# Mutations in a minibinder against a bacterial DUF2148 domain-containing protein

The binder covered a surface of a bacterial DUF2148 domain-containing protein where helices, strands and a loop came together. Methionine, leucine and valine side chains gave this surface a nonpolar component, while glutamates on one helix and aspartates on the loop supplied negative charge.

Target sequence: MIYRSIDAEKSAILDTANRMCAAARTAPKGRGVDNLVAMVVTGEEKDMLANEMDIIGKRENVAFFVRDAQNVRDSEAVVLLGTRLSQRGVPYCGYCGFENCAKSKAGGGICTFDVNDLGVALGSAAGVAADCRVDSRVMFSIGKAALALNVFDEDVKIVYGIPLSVSGKSVFFDRK

Starting binder sequence (64 residues): HDRFYRDFERFLRRFDGDLDNRDALRSAALSFAVEIYRKNGGDRREYDEALDFALRELRRRYGR

In silico complex, binder last:
């Protein structure tokens, strides 16, 4: 059997996405609370994300959403990483700016451990992509589209996307 | 709401993924909603309505 390099490269991207999800899951998390959510999106679901990014970028007049939408279309897969929101209950904390977690909940505050833990998971996942020699870029804009499309449950309020590509010239860092 | 019923039954007959937990049900509902979205020329309203329909129906059938 002949296994064409383009098919092998697509398979390698999906294997990389799977390893990125594992790396995000095992990244250290505050107080051992695992609020991380993850999804791998390809094909028509990925194109729908890009379409929504275009809509948001035009509606809100934010040009980088449109640039990023094209990068998503040019990618083979997107890893979505996000977090549920829940206060950790650390005594004598206040990192979020509220006096305590009860006041944070009542005031609609975001626990900084959720944000920090997501950041560590994103870094861990991006490191896997680099180790695999798969081009990637962490994108805020994809996350907003995923939220607008209700891709995750309602308690997920922060999402980022990491599009993945293999080519002789990175589609994410055009020579400008 | 019933306007998705035939398409949804056809989708479920072809569906080979998991339906055994909350995340699996949402993934299945998303797949259906994207199918409806594409079928209707990328209509966001059709996507939203199909997603709501599929989530309600899957939760009703599979107990979540």
């Amino acid at each position: 059997m002949i296994y064409r390099s383009i098919d092998a490269e697509k398979s390698a991207i999906l294997d990389t996405a799977n390893r990125m999800c594992a790396a995000a899951r095992t990244a250290p998390k505050g107080r051992g609370v695992d609020n991380l959510v993850a999804m791998v999106v390809t094909g028509e679901e990925k194109d729908m994300l890009a379409n929504e990014m275009d809509i948001i970028g035009k509606r809100e007049n934010v040009a980088f959403f449109v640039r990023d939408a094209q990068n998503v279309r040019d990618s083979e897969a997107v890893v979505l990483l996000g977090t549920r929101l829940s206060q950790r209950g650390v005594p004598y904390c206040g990192y979020c700016g509220f006096e305590n977690c009860a006041k944070s909940k009542a005031g609609g505050g975001i626990c900084t451990f959720d944000v920090n833990d997501l950041g560590v998971a994103l870094g861990s996942a991006a490191g896997v992509a680099a180790d695999c020699r798969v081009d990637s870029r962490v994108m805020f804009s994809i996350g907003k589209a995923a939220l607008a499309l209700n891709v995750f449950d309602e308690d997920v309020k922060i999402v980022y996307g990491i599009p993945l590509s293999v080519s002789g010239k990175s589609v994410f860092f055009d020579r400008k | 709401h019933d306007r998705f019923y035939r398409d949804f039954e056809r989708f479920l007959r072809r569906f080979d993924g998991d339906l055994d937990n909350r995340d699996a049900l949402r993934s299945a509902a998303l797949s259906f909603a994207v199918e409806i979205y594409r079928k209707n020329g990328g209509d966001r309203r059709e996507y939203d309505e199909a997603l709501d329909f599929a989530l309600r129906e899957l939760r009703r059938r599979y107990g979540r």

All structures and changes in binding described here were predicted by computation, not measured. Each candidate was made by mutating the current lead, the best binder up to that point, and was compared with it.

## The binder arginines at the target's acidic loop

The first candidate carried p.Arg26Trp, in the binder's second helix. Arg26 had formed a salt bridge with target Asp153, lain against target Phe152 and Asp153, and hydrogen-bonded to the backbone of target Asn150. In summary, the prediction was a large setback. No reliable binding arrangement emerged, possibly because a rigid, neutral indole could not replace a flexible, charged side chain.

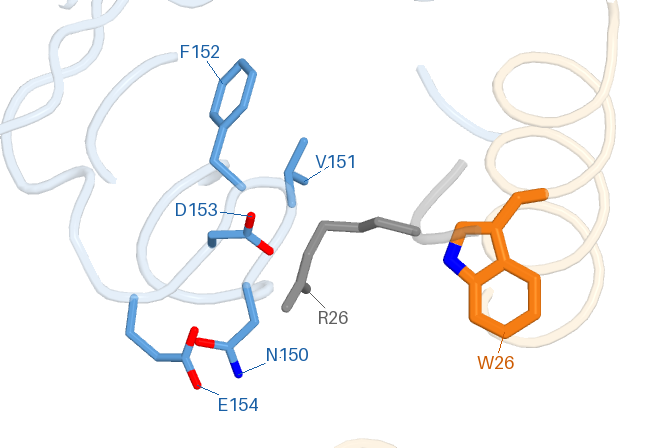
Binder p.Arg26Trp overlaid on the earlier design's pose near target Asn150 to Glu154, with the old side chain gray, the new one orange and target residues blue. Here and below, any dashes link polar atoms that lie close in one sampled model; some don't hold up in repeat predictions, and the text doesn't count them.

The mutation p.Arg26Tyr exchanged the same loop-binding arginine for a phenol. Against the current lead, the predicted advantage lay heavily with the lead. The variant could not be placed with confidence. Tyrosine can donate a hydrogen bond, but probably could not make up for the lost charge pairing.

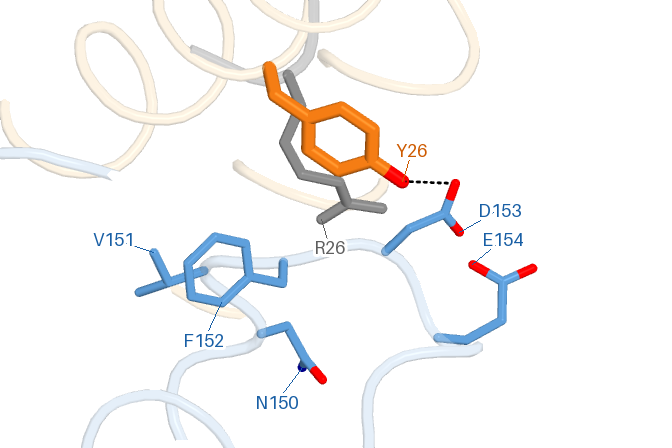
Binder p.Arg26Tyr beside target Asn150 to Glu154.

Next, p.Arg26Ile put a branched hydrocarbon in place of this partner of target Asp153. Relative to the current lead, it greatly weakened the predicted association. The position of the binder was uncertain, plausibly because an isoleucine side chain offers neither charge nor hydrogen bonds.

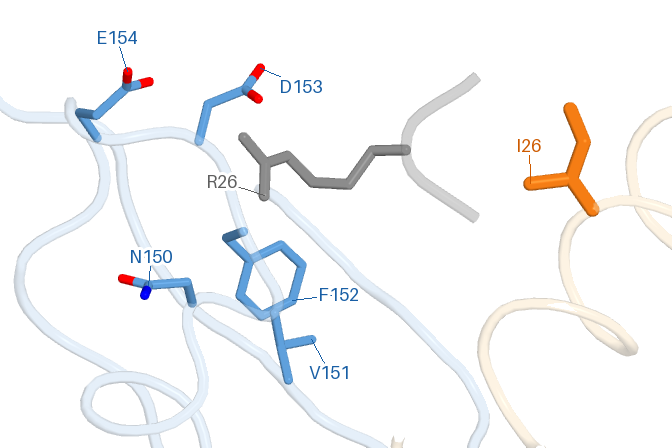
Binder p.Arg26Ile overlaid on the earlier design's pose, with target Asn150 to Glu154.

One candidate combined p.Arg22Asn, p.Tyr37Val and p.Arg38His along the second helix. Binder Arg22 and Arg38 had formed salt bridges with target Asp153 and Glu44, respectively, while Tyr37 had rested on target Met48 and hydrogen-bonded to Asn51. The modelled grip loosened sharply, leaving no dependable pose. Removing charges at both ends of the interface may have contributed, but no mutation could be singled out.

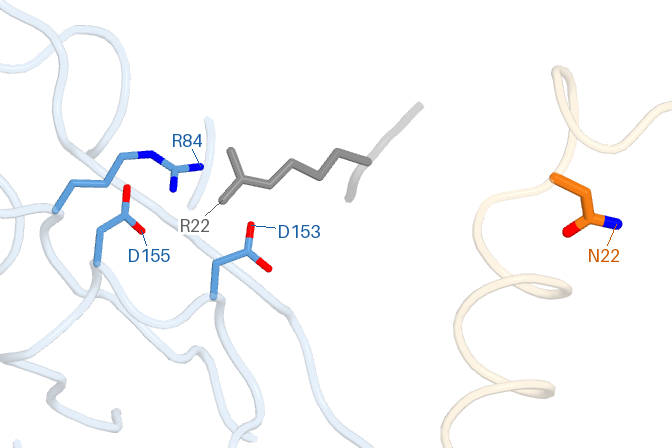
Binder p.Arg22Asn overlaid on the earlier design's pose, with target Arg84, Asp153 and Asp155.

## The face against the target helices

The mutation p.Val34Gly removed a second-helix side chain that had nestled against target Glu44, Glu45 and Met48. This change made little difference to predicted binding and was not kept. Gly34 only grazed target Glu45, suggesting that the valine's packing was largely dispensable.

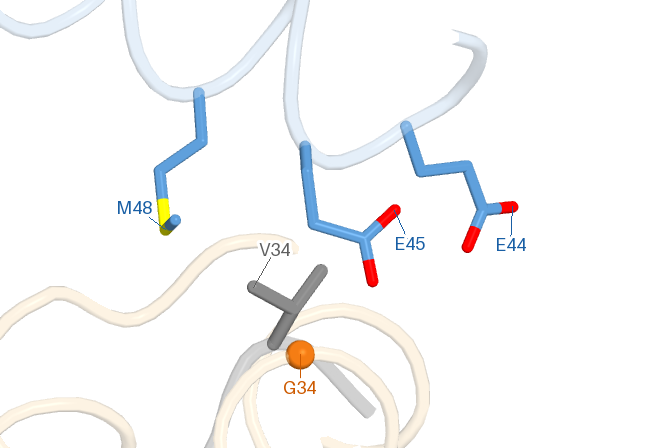
Binder p.Val34Gly with target Glu44, Glu45 and Met48.

The next candidate joined p.Ser31Asn, p.Val34Tyr and p.Arg38Lys. Binder Ser31 had brushed target Glu45, near the packing of Val34 and the salt bridge of Arg38. With these mutations applied, binding was predicted to be reduced. Lys38 kept the bridge to target Glu44, and Tyr34 lay against Glu44 and Glu45 and hydrogen-bonded to the Glu44 backbone. However, Tyr34 missed target Met48, Asn31 had no stable contact, and binder Tyr37 lost its bond to target Asn51. The bulkier ring may have shifted the helix, although its effect was not isolated.

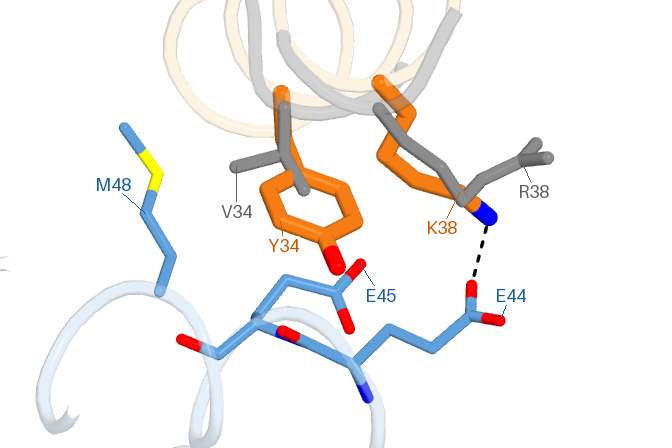
Binder p.Val34Tyr and p.Arg38Lys with target Glu44, Glu45 and Met48.

In the third helix, p.Leu51Gln replaced a leucine in marginal contact with target Leu149 and Asn150. The predicted result amounted to a neutral change, and Leu51 stayed. Gln51 hydrogen-bonded to the backbone of target Asn150, a gain perhaps offset by the cost of taking its amide out of water.

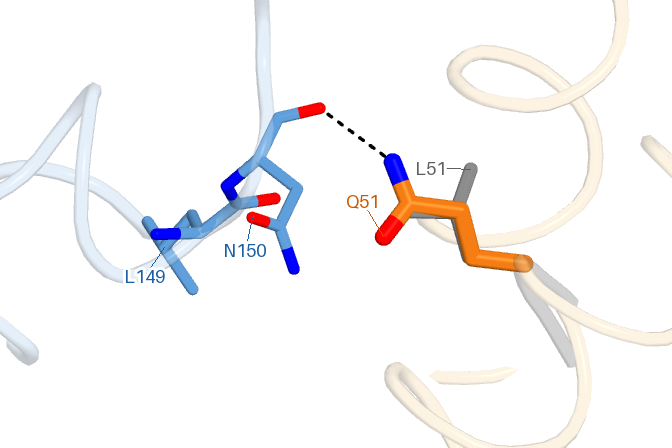
Binder p.Leu51Gln with target Leu149 and Asn150.

The mutations p.Tyr37Ile, p.Arg38Tyr and p.Tyr47Asn came together. Both original tyrosines had leaned on target Met48, Tyr47 had also engaged target Leu149 through packing and a backbone hydrogen bond, and Arg38 had paired with target Glu44. In predicted binding, the current lead held a wide advantage. No credible complex was obtained, possibly because aromatic packing and a salt bridge were removed at once.

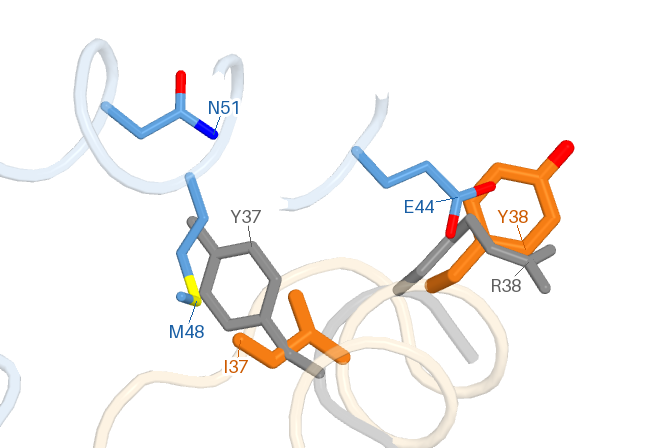
Binder p.Arg38Tyr and p.Tyr37Ile overlaid on the earlier design's pose, with target Glu44, Met48 and Asn51.

## The periphery and the contact face of the second helix

Another candidate combined p.Asp2His, in a loop, with p.Ser27Ala and p.Asn40His in the second helix. None of the old residues had touched the target consistently. Relative to the current lead, the set strengthened the predicted association, and all three mutations were carried forward. The new residues also lacked steady contacts, but binder Arg59 gained a salt bridge with target Asp153. The effect was presumably indirect, since contacts at the mutated sites did not explain it.

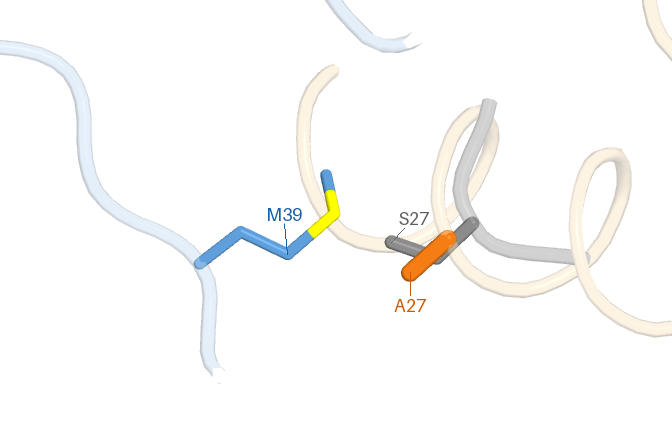
Binder p.Ser27Ala with target Met39.

In this new lead, p.Arg26Lys kept the charge of the residue that had engaged target Asn150, Phe152 and Asp153. The modelled grip loosened. Lys26 retained only the backbone hydrogen bond to Asn150, while binder Leu30 lost contact with target Met39 and Arg59 lost its salt bridge. Charge alone thus seemed insufficient without arginine's broad, flat guanidinium group.

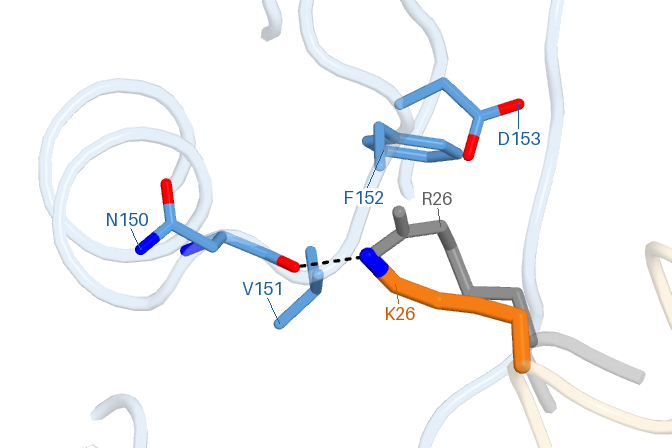
Binder p.Arg26Lys with target Asn150 to Asp153.

The mutation p.Leu30Gly removed a side chain that had sat against target Met39 and Val151. This change badly hurt predicted binding. No trustworthy pose remained, probably because glycine left a nonpolar patch uncovered and may also have made the helix more flexible.

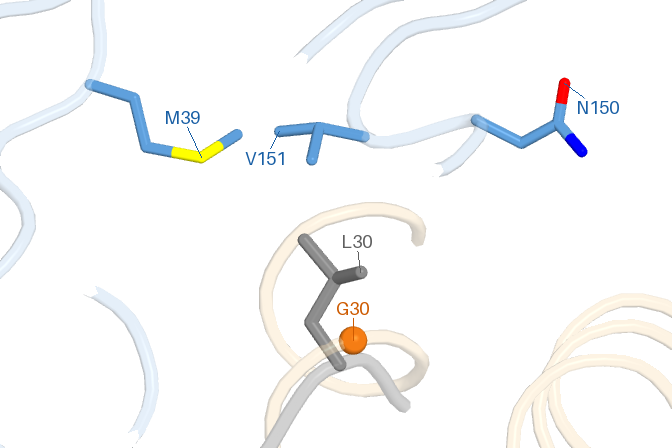
Binder p.Leu30Gly with target Met39, Asn150 and Val151.

The reversion p.His40Asn restored the starting residue at a position without lasting target contact. With it applied, binding was predicted to be maintained, and the lead kept His40. Asn40 made no lasting contact either, suggesting that the earlier gain came from p.Asp2His, p.Ser27Ala or both.

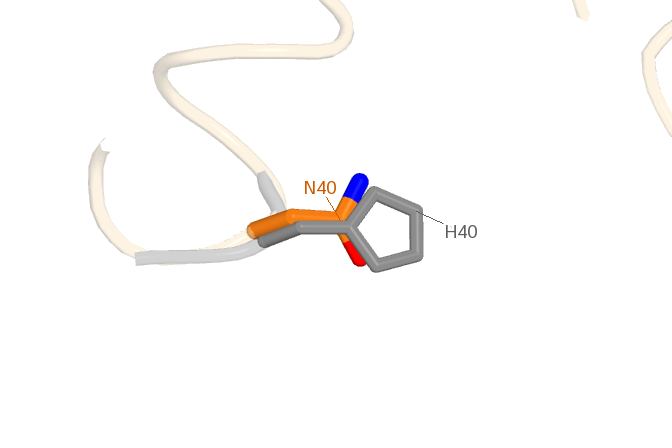
Binder p.His40Asn, with no target residue near enough to be drawn.

The mutation p.Val34Asn placed an amide where valine had met target Glu44, Glu45 and Met48. Overall, the prediction was a setback. Asn34 still touched Glu45 and Met48, but binder Tyr37 lost its hydrogen bond to target Asn51. Because glycine had been tolerated, the likelier cost was a partly buried polar group without a partner, rather than lost packing.

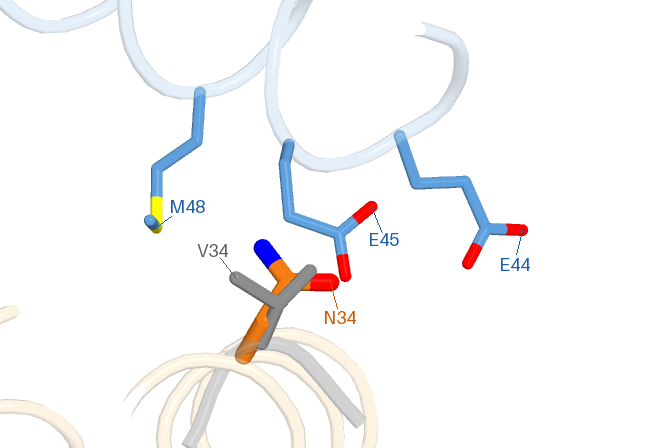
Binder p.Val34Asn with target Glu44, Glu45 and Met48.

The set p.Arg22Tyr, p.Arg26His and p.Leu30Ala replaced two arginines paired with target Asp153 and the leucine on target Met39 and Val151. The computed comparison strongly favored the current lead. The variant had no well-defined placement, consistent with earlier losses at binder positions 26 and 30, although the contributions could not be separated.

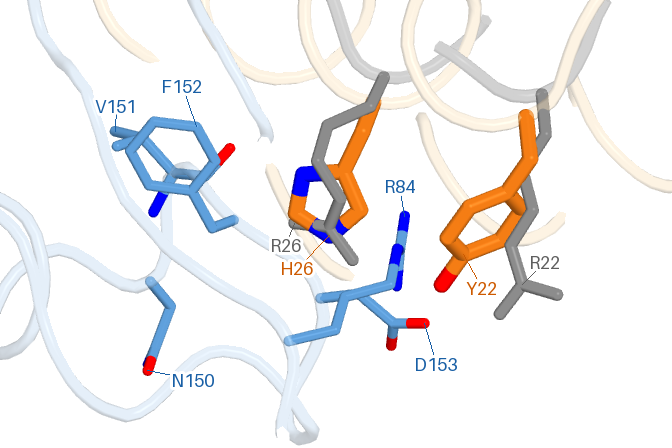
Binder p.Arg26His and p.Arg22Tyr with target Arg84 and Asn150 to Asp153.

Next came p.Val34Leu, p.Arg38Met and p.Arg44Glu. Binder Val34 and Arg38 had both contacted target Glu44. Binder Arg44, in the third helix, had paired with target Glu52, hydrogen-bonded to the Ala148 backbone and rested on Leu149. Relative to the current lead, the predicted association was much weaker, and the pose was unresolved. Losing two salt bridges and adding a carboxylate near an acidic helix was a plausible cause.

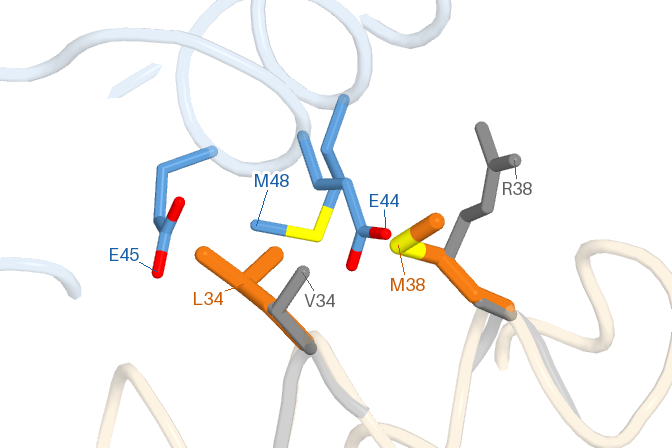
Binder p.Val34Leu and p.Arg38Met overlaid on the earlier design's pose, with target Glu44, Glu45 and Met48.

A further candidate carried p.Arg26Tyr, p.Leu30Val and p.Arg38Lys, altering partners of target Asp153, Met39 and Glu44, respectively. Its predicted grip slackened. Tyr26 lay along target Asn150 to Asp153 and hydrogen-bonded to the Asn150 and Phe152 backbones, but formed no salt bridge. Val30 reached only target Val151, and Lys38 preserved the bridge to Glu44. Tyrosine could therefore fit in this setting, though its contacts apparently did not offset the combined losses.

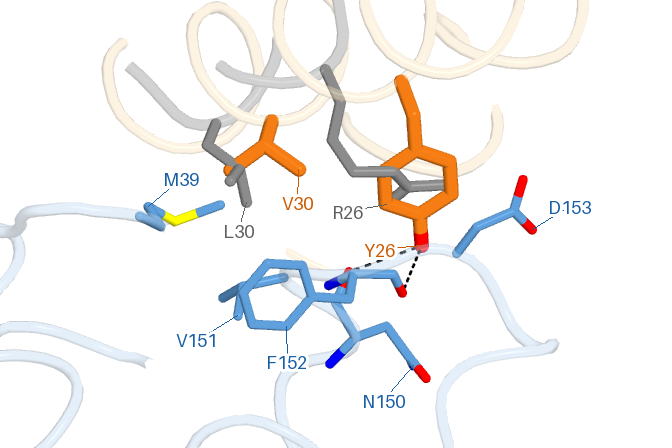
Binder p.Arg26Tyr and p.Leu30Val with target Met39 and Asn150 to Asp153.

The mutation p.Leu30Phe introduced an aromatic ring where leucine had touched target Met39 and Val151. It greatly helped predicted binding and was carried forward. Phe30 lay against target Glu45 and Val151. Binder Arg22 gained packing against target Asp153 and a salt bridge with Asp155, and binder Arg26 added a hydrogen bond to the target Phe152 backbone. The larger side chain may have seated the helix better against the loop, outweighing the loss of the bond between binder Tyr37 and target Asn51.

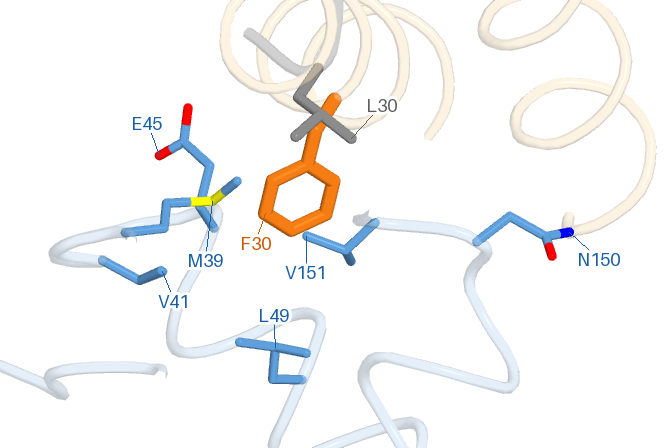
Binder p.Leu30Phe with target Met39, Val41, Glu45, Leu49, Asn150 and Val151.

That lead then received p.Ala27Trp, p.Phe30Asn and p.Ser31Lys. Binder Ala27 had skimmed target Met39, Phe30 had covered Glu45 and Val151, and Ser31 had hydrogen-bonded to Glu45. With these mutations applied, binding was expected to be greatly reduced. No convincing pose was found. Loss of the ring, crowding by tryptophan or loss of the serine's bond could each have contributed.

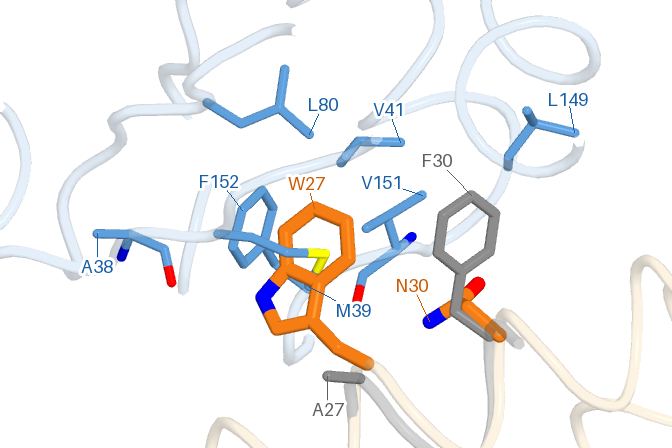
Binder p.Ala27Trp and p.Phe30Asn overlaid on the earlier design's pose, with target residues including Met39, Val41, Val151 and Phe152.

## The interface as a whole

The best design carried p.Asp2His, p.Ser27Ala, p.Leu30Phe and p.Asn40His. It had a confidently modelled interface and was predicted to bind far better than the starting binder.

Final binder sequence: HHRFYRDFERFLRRFDGDLDNRDALRAAAFSFAVEIYRKHGGDRREYDEALDFALRELRRRYGR

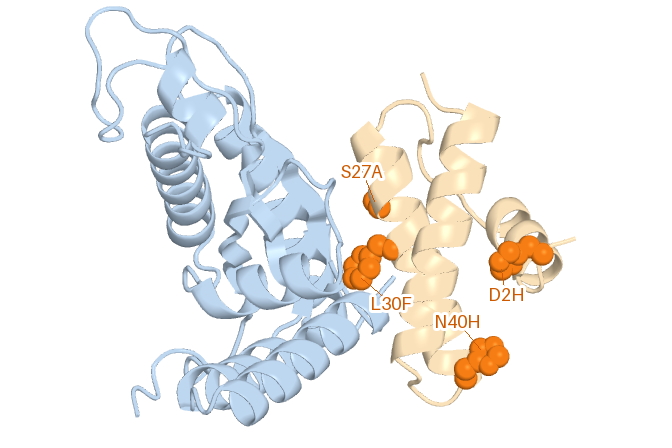
The final complex, with the target pale blue, the binder pale orange and side chains that differ from the start as orange spheres.

The predictions favored arginine at binder position 26, where it paired with target Asp153 and hydrogen-bonded to the loop backbone, and a large nonpolar side chain at position 30 against target Val151, with phenylalanine the best of those tried. Around these, the favored design set Arg22 and Arg59 against the target's loop aspartates, Arg38 and Arg44 against target Glu44 and Glu52, and Tyr37 and Tyr47 over target Met48. Support for these surrounding roles was less direct, resting on modelled contacts and, except for Arg59, on combined mutations.

Binder position 34 accepted valine or glycine, position 40 histidine or asparagine, and position 51 leucine or glutamine. The predictions disfavored replacing Arg26, even with lysine, shrinking residue 30, placing asparagine at position 34, and removing several charged or aromatic contacts together.